# Mutations in a minibinder designed against a teleost galectin

The target is a galectin from Teleostei.

Target sequence: MLITINGQVKPNAKMFTVDFLRGKDIAFHFNPRFNEGGKQAIVRNHKMGDRWGKEERGIQTQFPFVPNTPFEMKILCTFNEFKVAVNNTQVLEFKHRIRELSQINRLSIYNDINLASVRAETLP

Starting minibinder sequence: KKKLYYLSVYQANKDDDEEEDIIAFVIVDKDGKVIGEDVSSKDYDIKIEVEVKDGKLIITIKIEEKDKDDDDKKQVFKFKEIEVDDQ

The two are predicted to dock like this:
């Protein structure tokens, strides 16, 4: 499954969030932060049984989001991981912690972006 | 034995995942034929596009907010397979 998100980071953005949900659990929490102690970071985690897991923060490029700027983000869910690309450059991977992939059927998008479109690509 | 694909967007409060108002939905078959759709929102202009390309079903929801941002709300997209009797 491939999800393509087109949006624009708000002026003076603090953070934004994309959550892939399995019922009440968060299979993949994707949380770019624009000023965490004077630095930019992308925090990823999962949430199960109302408990957060271990945070992941490493990225493969420099921070790809710019305030007041449009972006295109692709999130590919493979058998083993989520892969995230921004403006055609892969930024990070997140190994699956919640393995019931067919039950991940909701996507929440919120905080400091203006959302333009969401595209879902699936095989018949 | 026929599969249909449902995609909806709805608005929810940041603090919970409870569905408040469905903004739009579409139901399509594997060939991209639209079986049903509705766009029902005062706050958003919604366009739904459906395409089959390279054996993939592609559903795009384009969203334009008409009046204001509401920082206390989020958009949730829900995907669902629906099985129906063959015709």
């Amino acid at each position: 499954m491939l999800i393509t998100i087109n949006g624009q980071v708000k002026p003076n953005a603090k953070m934004f969030t994309v959550d892939f949900l399995r019922g009440k659990d968060i299979a993949f929490h994707f949380n770019p932060r624009f000023n965490e102690g004077g630095k930019q970071a992308i925090v990823r985690n999962h949430k199960m049984g109302d408990r957060w897991g271990k945070e992941e923060r490493g990225i493969q490029t420099q921070f790809p989001f710019v305030p007041n700027t449009p972006f295109e983000m692709k999130i590919l869910c493979t058998f083993n991981e989520f892969k995230v690309a921004v403006n055609n450059t892969q930024v990070l991977e997140f190994k699956h912690r919640i393995r019931e992939l067919s039950q991940i059927n909701r996507l929440s998008i919120y905080n400091d972006i203006n959302l333009a479109s969401v595209r879902a690509e699936t095989l018949p | 034995k026929k599969k249909l694909y449902y995609l909806s967007v709805y608005q929810a409060n940041k603090d919970d995942d409870e569905e408040e108002d469905i903004i739009a939905f579409v139901i399509v078959d594997k060939d991209g034929k639209v079986i049903g759709e509705d766009v029902s929102s005062k706050d958003y202009d919604i366009k739904i596009e459906v395409e089959v390309k390279d054996g993939k079903l592609i559903i795009t929801i384009k969203i334009e907010e008409k009046d204001k941002d509401d920082d206390d709300k989020k958009q949730v997209f829900k995907f669902k397979e629906i099985e129906v009797d063959d015709q």

All structures and outcomes below come from a structural model, so they are plausible predictions that no measurement has verified.

## 1. Candidate L57P/I61R/V76T

L57P/I61R/V76T comes out far behind the starting design, the first incumbent, in the prediction. Binder Leu57 and Ile61, in strand 5, originally hydrogen-bond backbone to backbone with target Thr122 and Val118, while binder Val76, in strand 6, rests against target Arg106. The model cannot place the candidate reliably. Proline lacks an amide hydrogen and may disrupt strand pairing, but its effect is not isolated.

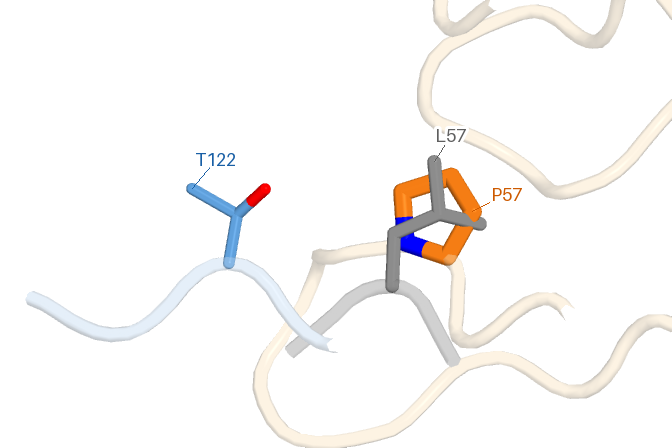
L57P near target Thr122, with the old side chain in gray, the new one in orange and target residues in blue. Throughout, dashed lines are the polar contacts of just the one model drawn; the text goes by what most predictions agree on, which may be fewer bonds.

## 2. Candidate D17Q/I63A/F79Y

With D17Q/I63A/F79Y, predicted binding is much weaker, and the binder's placement is uncertain. In the incumbent, binder Asp17 grazes target Arg106, binder Ile63 lies against target Leu115, and binder Phe79 covers target Ile3, Asn105 and Ala120. Trimming one hydrophobic side chain and adding a hydroxyl to another could each be costly.

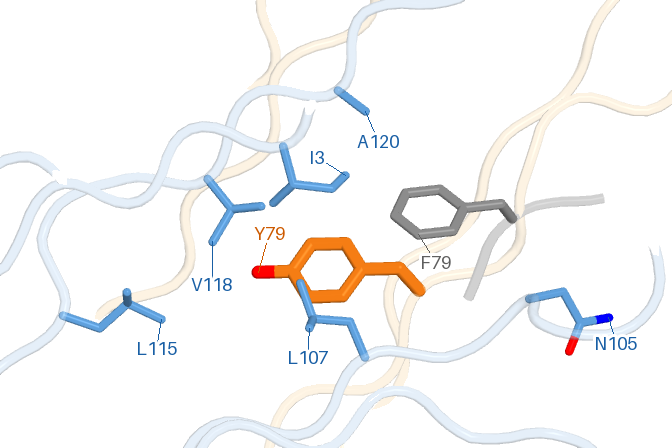
F79Y laid onto the earlier design's pose, with target Ile3, Asn105, Leu107 and Ala120.

## 3. Candidate K30Y/V76W/F77A

K30Y/V76W/F77A is expected to be a far weaker binder, and no trustworthy complex emerges. Alanine removes the binder's Phe77 ring from target Ile109, Leu115 and Val118, a plausible cause. Tryptophan might also crowd target Arg106, whereas binder Lys30 only brushes target Pro124 to begin with.

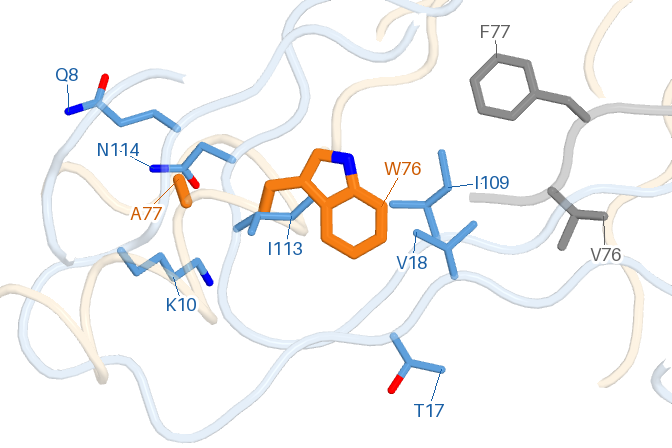
F77A and V76W laid onto the earlier design's pose, with target residues including Val18, Ile109 and Ile113.

## 4. Candidate L57G

L57G alone is predicted to diminish binding sharply, leaving the binding mode unresolved. Binder Leu57 pairs with target Thr122 through its backbone, as glycine could in principle. The loss suggests that leucine's side chain helps hold strand 5 in shape, whereas glycine makes it too flexible.

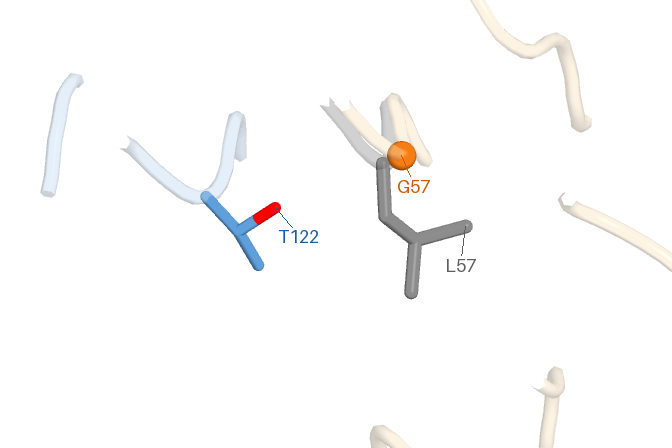
L57G beside target Thr122.

## 5. Candidate D17G/K30T/G55M

Under D17G/K30T/G55M, the modelled interface deteriorates greatly. These binder loop positions lose only faint contacts: Asp17 with target Arg106, Lys30 with target Pro124, and Gly55 with target Leu123 and Pro124. That hardly explains the outcome, though the turn before strand 5 may need glycine's conformational freedom.

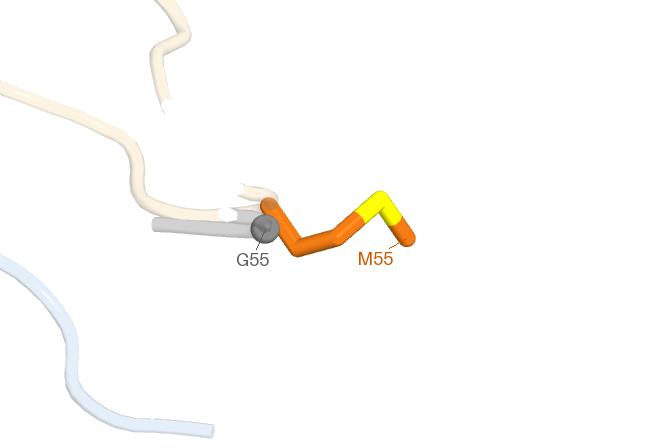
G55M, with no target residue close enough to be drawn.

## 6. Candidate Q75I

Q75I is predicted to boost binding and becomes the incumbent. Binder position 75, in strand 6, keeps its backbone hydrogen bond with target Ile109, and isoleucine adds contact with target Leu115. Binder Val76 and Phe77 also gain contact with target Ser108 and Leu107, respectively. A nonpolar, strand-favoring residue probably suits this hydrophobic surface better than glutamine.

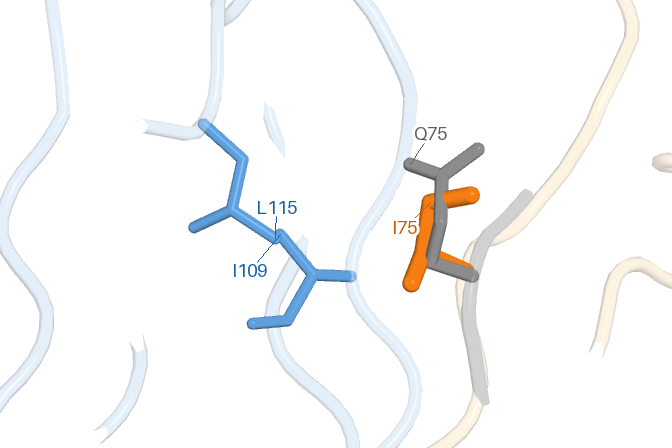
Q75I with target Ile109 and Leu115.

## 7. Candidate D17R/K74V/F77M

D17R/K74V/F77M comes out about level in the prediction, so the incumbent stays. Binder Arg17 gains a salt bridge to target Asp19 and contact with target Leu21, and binder Val74 meets target Tyr110 as lysine did. Binder Met77 retains target Val118 but loses side-chain contact with target Leu107 and Leu115, and binder Ile75 loses its contacts. Gains and losses may cancel.

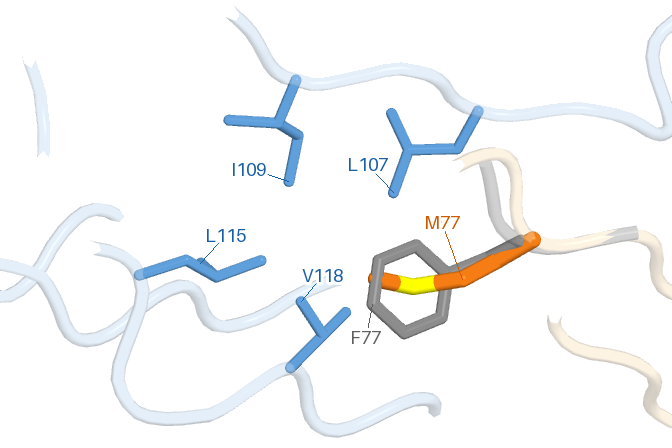
F77M among target Leu107, Ile109, Leu115 and Val118.

## 8. Candidate I59N/I61M/K74V

For I59N/I61M/K74V, predicted binding is far weaker. Binder positions 59 and 61 retain their backbone bonds to target Ala120 and Val118, and position 74 still meets target Tyr110, although binder Val76 leaves target Ser108. These contacts explain little. Since K74V also occurs in the neutral previous candidate, suspicion falls on losing the isoleucines, which may stabilize strand 5.

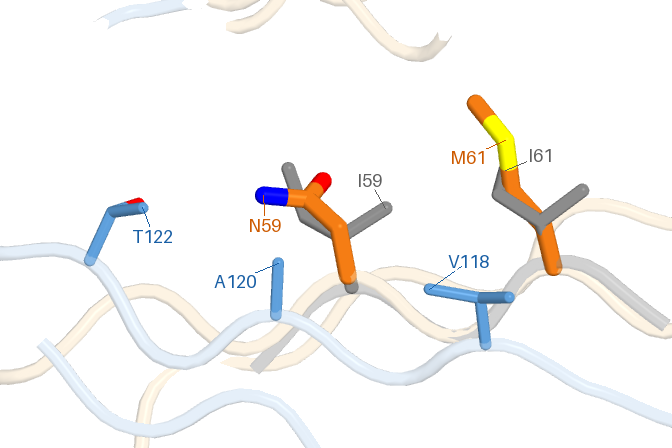
I59N and I61M with target Val118, Ala120 and Thr122.

## 9. Candidate L7F/E20K/I22P

With L7F/E20K/I22P, the modelled interface improves, and all three mutations are carried forward. In binder strand 1, Phe7 reaches target Ala120, which leucine did not, and Tyr5 gains contact with target Pro124. Binder Phe79 shifts from target Ala120 toward Asn105 and Arg106. The larger ring may fill space at the interface, but binder loop positions 20 and 22, without lasting target contact before or after, could contribute indirectly.

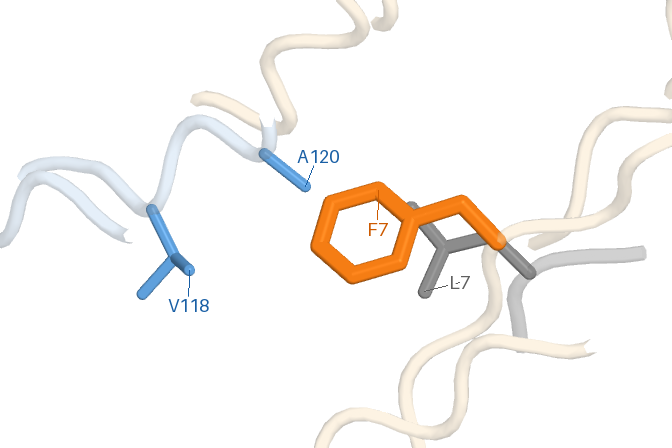
L7F with target Val118 and Ala120.

## 10. Candidate F79I

F79I leaves predicted binding essentially unchanged and is not adopted. Binder Ile79 preserves the backbone bond to target Asn105 and contact with target Met1, while losing phenylalanine's packing against target Asn105 and Arg106. An aromatic ring appears dispensable at this position in strand 6.

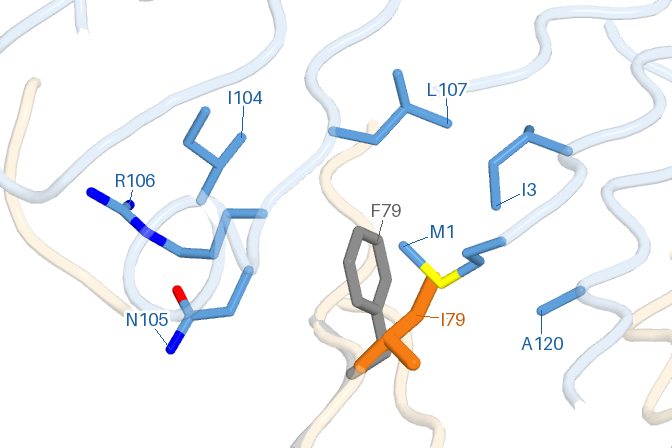
F79I with target Met1, Ile3, Asn105 and Arg106.

## 11. Candidate V76F

V76F comes out behind in the prediction. Like valine, binder Phe76 lies against target Arg106 and Ser108. Binder Glu19 gains a salt bridge to target Arg106, but binder Tyr10 loses its hydrogen bond to that arginine, and binder Thr60 loses contact with target Arg119. The rigid ring may disturb the arrangement around the target's Arg106.

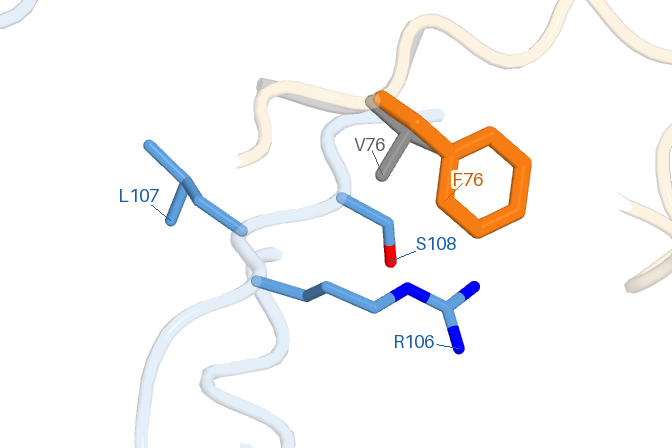
V76F with target Arg106, Leu107 and Ser108.

## 12. Candidate Y5E/E19L/I59T

Y5E/E19L/I59T is expected to be a weaker binder. Binder Glu5 gives up tyrosine's contact with target Pro124, position 19 still skims target Arg106, and Thr59 keeps the backbone bond to target Ala120. Binder Phe79 regains target Ala120, but binder Tyr10 and Val76 disengage from target Arg106, and binder Lys30 from target Pro124. Replacing ring and aliphatic surface with polar groups may be responsible.

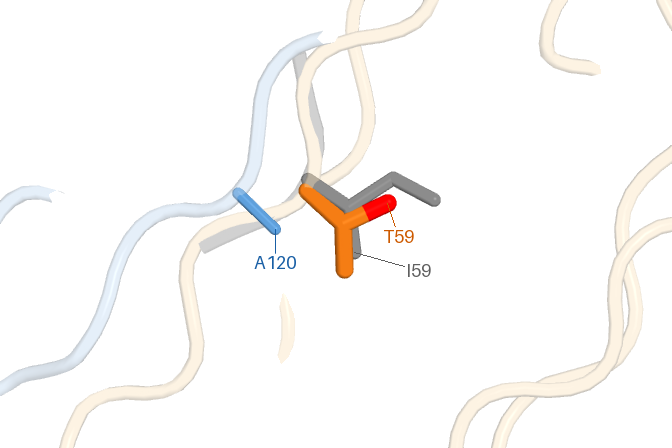
I59T beside target Ala120.

## 13. Candidate K56S/L57Y/I58M

K56S/L57Y/I58M is predicted to diminish binding greatly. Binder Tyr57 keeps its pairing with target Thr122 and adds packing along target Ala120 to Thr122. Binder Met58 retains isoleucine's partners, target Arg119 and Glu121, while position 56 stays peripheral. However, binder Tyr5, Phe7 and Tyr10 lose their contacts with target Pro124, Ala120 and Arg106, suggesting that the added bulk at 57 may displace strand 1.

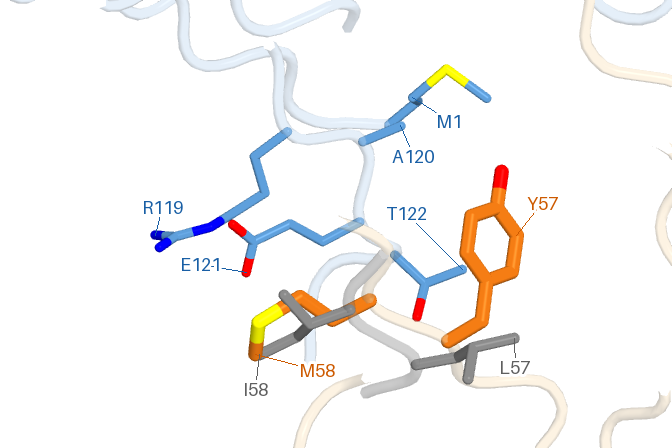
L57Y and I58M with target Arg119, Ala120, Glu121 and Thr122.

## 14. Candidate I75W/V76M/F77Y

I75W/V76M/F77Y is expected to bind about as well as the incumbent, which is retained. Each new side chain keeps its predecessor's target partners: Leu115 for binder Trp75, Arg106 and Ser108 for binder Met76, and Ile109, Leu115 and Val118 for binder Tyr77. Binder Phe79 gains target Ile104, while binder Tyr5 and Lys30 lose target Pro124. Strand 6 seems to accommodate this larger, mostly nonpolar combination without benefit.

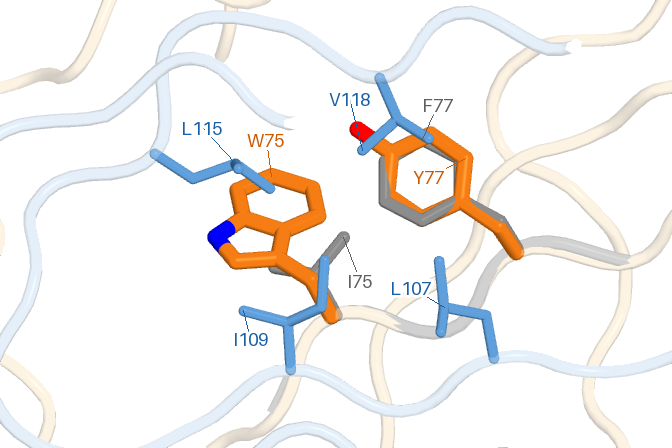
F77Y and I75W with target Leu107, Ile109, Leu115 and Val118.

## 15. Candidate I59V/D70E/I75E

The candidate I59V/D70E/I75E has weaker predicted binding. Binder Val59 and Glu75 preserve the backbone bonds to target Ala120 and Ile109, but binder position 70 loses a marginal contact with target Lys10, and binder Val76 loses target Ser108. Glu75 sets a charge against the target's hydrophobic Leu115, a likely penalty that cannot be separated from the other mutations.

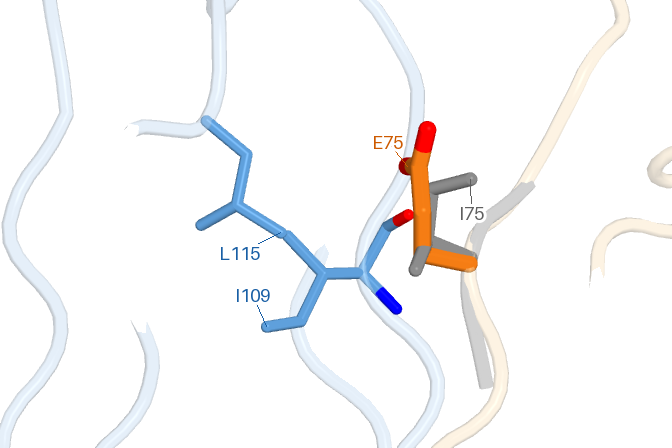
I75E with target Ile109 and Leu115.

## 16. Candidate I58Q

I58Q makes no appreciable difference to predicted binding and is not kept. Binder Gln58 lies against target Arg119 and Glu121, as isoleucine does, and adds a hydrogen bond to the glutamate. Binder Lys56 gains contact with that glutamate, while binder Lys30 loses target Pro124. These charged neighbors apparently accept either a polar or a nonpolar partner.

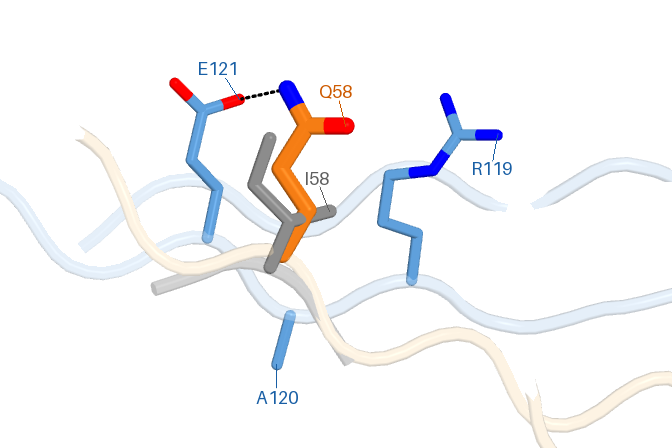
I58Q with target Arg119, Ala120 and Glu121.

## 17. Candidate I23L/D38K/K62N

I23L/D38K/K62N comes out ahead in the prediction and becomes the incumbent. Binder positions 23 and 38, in strands 2 and 3, remain off the interface, and Asn62 only grazes target Ser117, where lysine rested. The gains lie in binder loops: Asp17 contacts target Leu21 and forms a backbone hydrogen bond with target Arg106, and Asp72 bonds to the backbone of target Asn111. The effect seems indirect and cannot be assigned to one mutation.

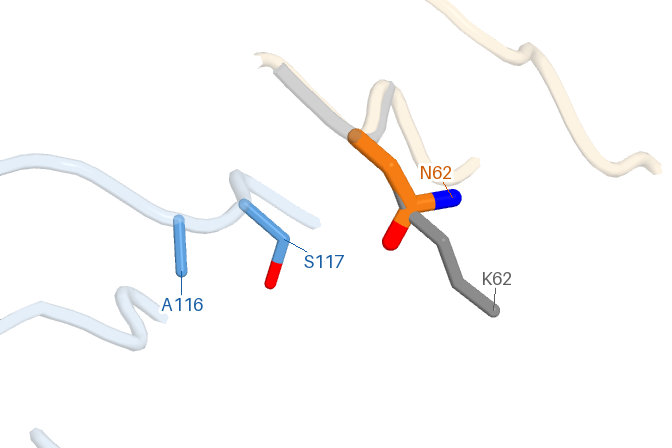
K62N with target Ala116 and Ser117.

## 18. Candidate L57I/I59E/F79L

With L57I/I59E/F79L, the modelled interface deteriorates severely. All three positions keep their backbone bonds, and binder Ile57 still meets target Pro124. Binder Leu79 loses phenylalanine's packing against target Met1, Ile3 and Asn105, while binder Glu59 brings charge opposite target Ala120. The earlier tolerance of F79I makes that charge a reasonable suspect, though leucine may fit differently.

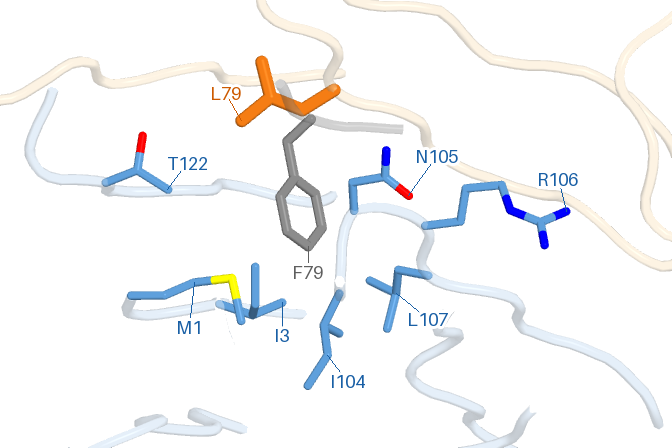
F79L with target Met1, Ile3, Asn105 and Leu107.

## 19. Candidate F7W/L57A/F77A

F7W/L57A/F77A is expected to be a much weaker binder. Binder Trp7 makes fuller contact than phenylalanine along target Val118 to Ala120, and binder Asp71 gains a backbone bond with target Lys10. However, binder Ala57 loses both the pairing with target Thr122 and contact with target Pro124. Binder Ala77 retains target Leu107 but no longer reaches Ile109, Leu115 or Val118. The two truncations probably outweigh the gains.

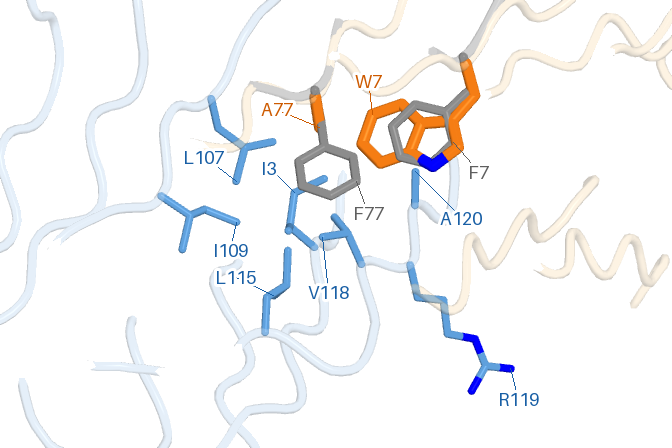
F77A and F7W with target Ile109, Leu115, Val118 and Ala120.

## The final design and what the target favors

The best design overall is candidate 17, carrying L7F/E20K/I22P/I23L/D38K/K62N/Q75I. Its interface is modelled with confidence, and its predicted binding is far stronger than that of the starting design.

Final sequence: KKKLYYFSVYQANKDDDEEKDPLAFVIVDKDGKVIGEKVSSKDYDIKIEVEVKDGKLIITINIEEKDKDDDDKKIVFKFKEIEVDDQ

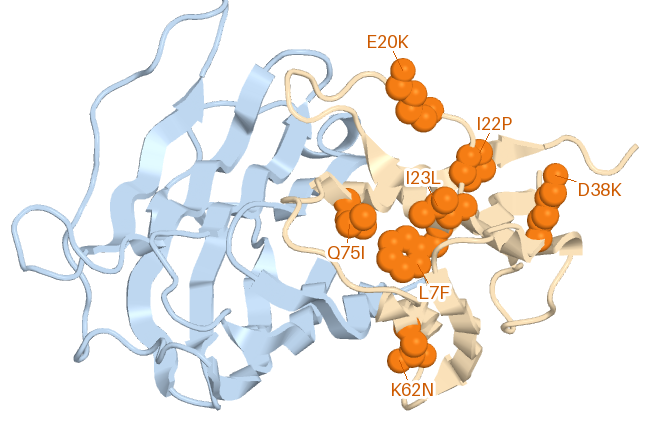
The whole final complex, with the target in pale blue, the binder in pale orange and side chains that differ from the start as orange spheres.

The predictions favor a binder that pairs with two target strands. Binder positions 57, 59, 61 and 63 bond to the backbone of target Thr122, Ala120, Val118 and Ala116, while binder positions 75, 77 and 79 pair with target Ile109, Leu107 and Asn105.

In binder strand 5, the favored side chains are leucine at 57 and isoleucine at 59, 61 and 63. Every candidate altering these comes out behind, although only L57G is tested alone. Position 58, facing charged target residues, accepts isoleucine or glutamine.

In binder strand 6, the predictions favor isoleucine over glutamine at 75, against target Leu115, and a large, mostly nonpolar residue at 77, against target Ile109, Leu115 and Val118. Phenylalanine or isoleucine serves at 79, and valine is preferred to phenylalanine at 76. Around these strands, binder Tyr5 rests on target Pro124, and binder Tyr10, Asp17 and Asp72 supply hydrogen bonds to target Arg106 and Asn111.

The clearest mutations to avoid are glycine at binder position 57 and phenylalanine at 76. Combined mutations also argue against proline or charge at the pairing positions, polar residues at 59 and alanine at 77. Added contacts alone do not ensure stronger predicted binding, particularly when existing ones are lost.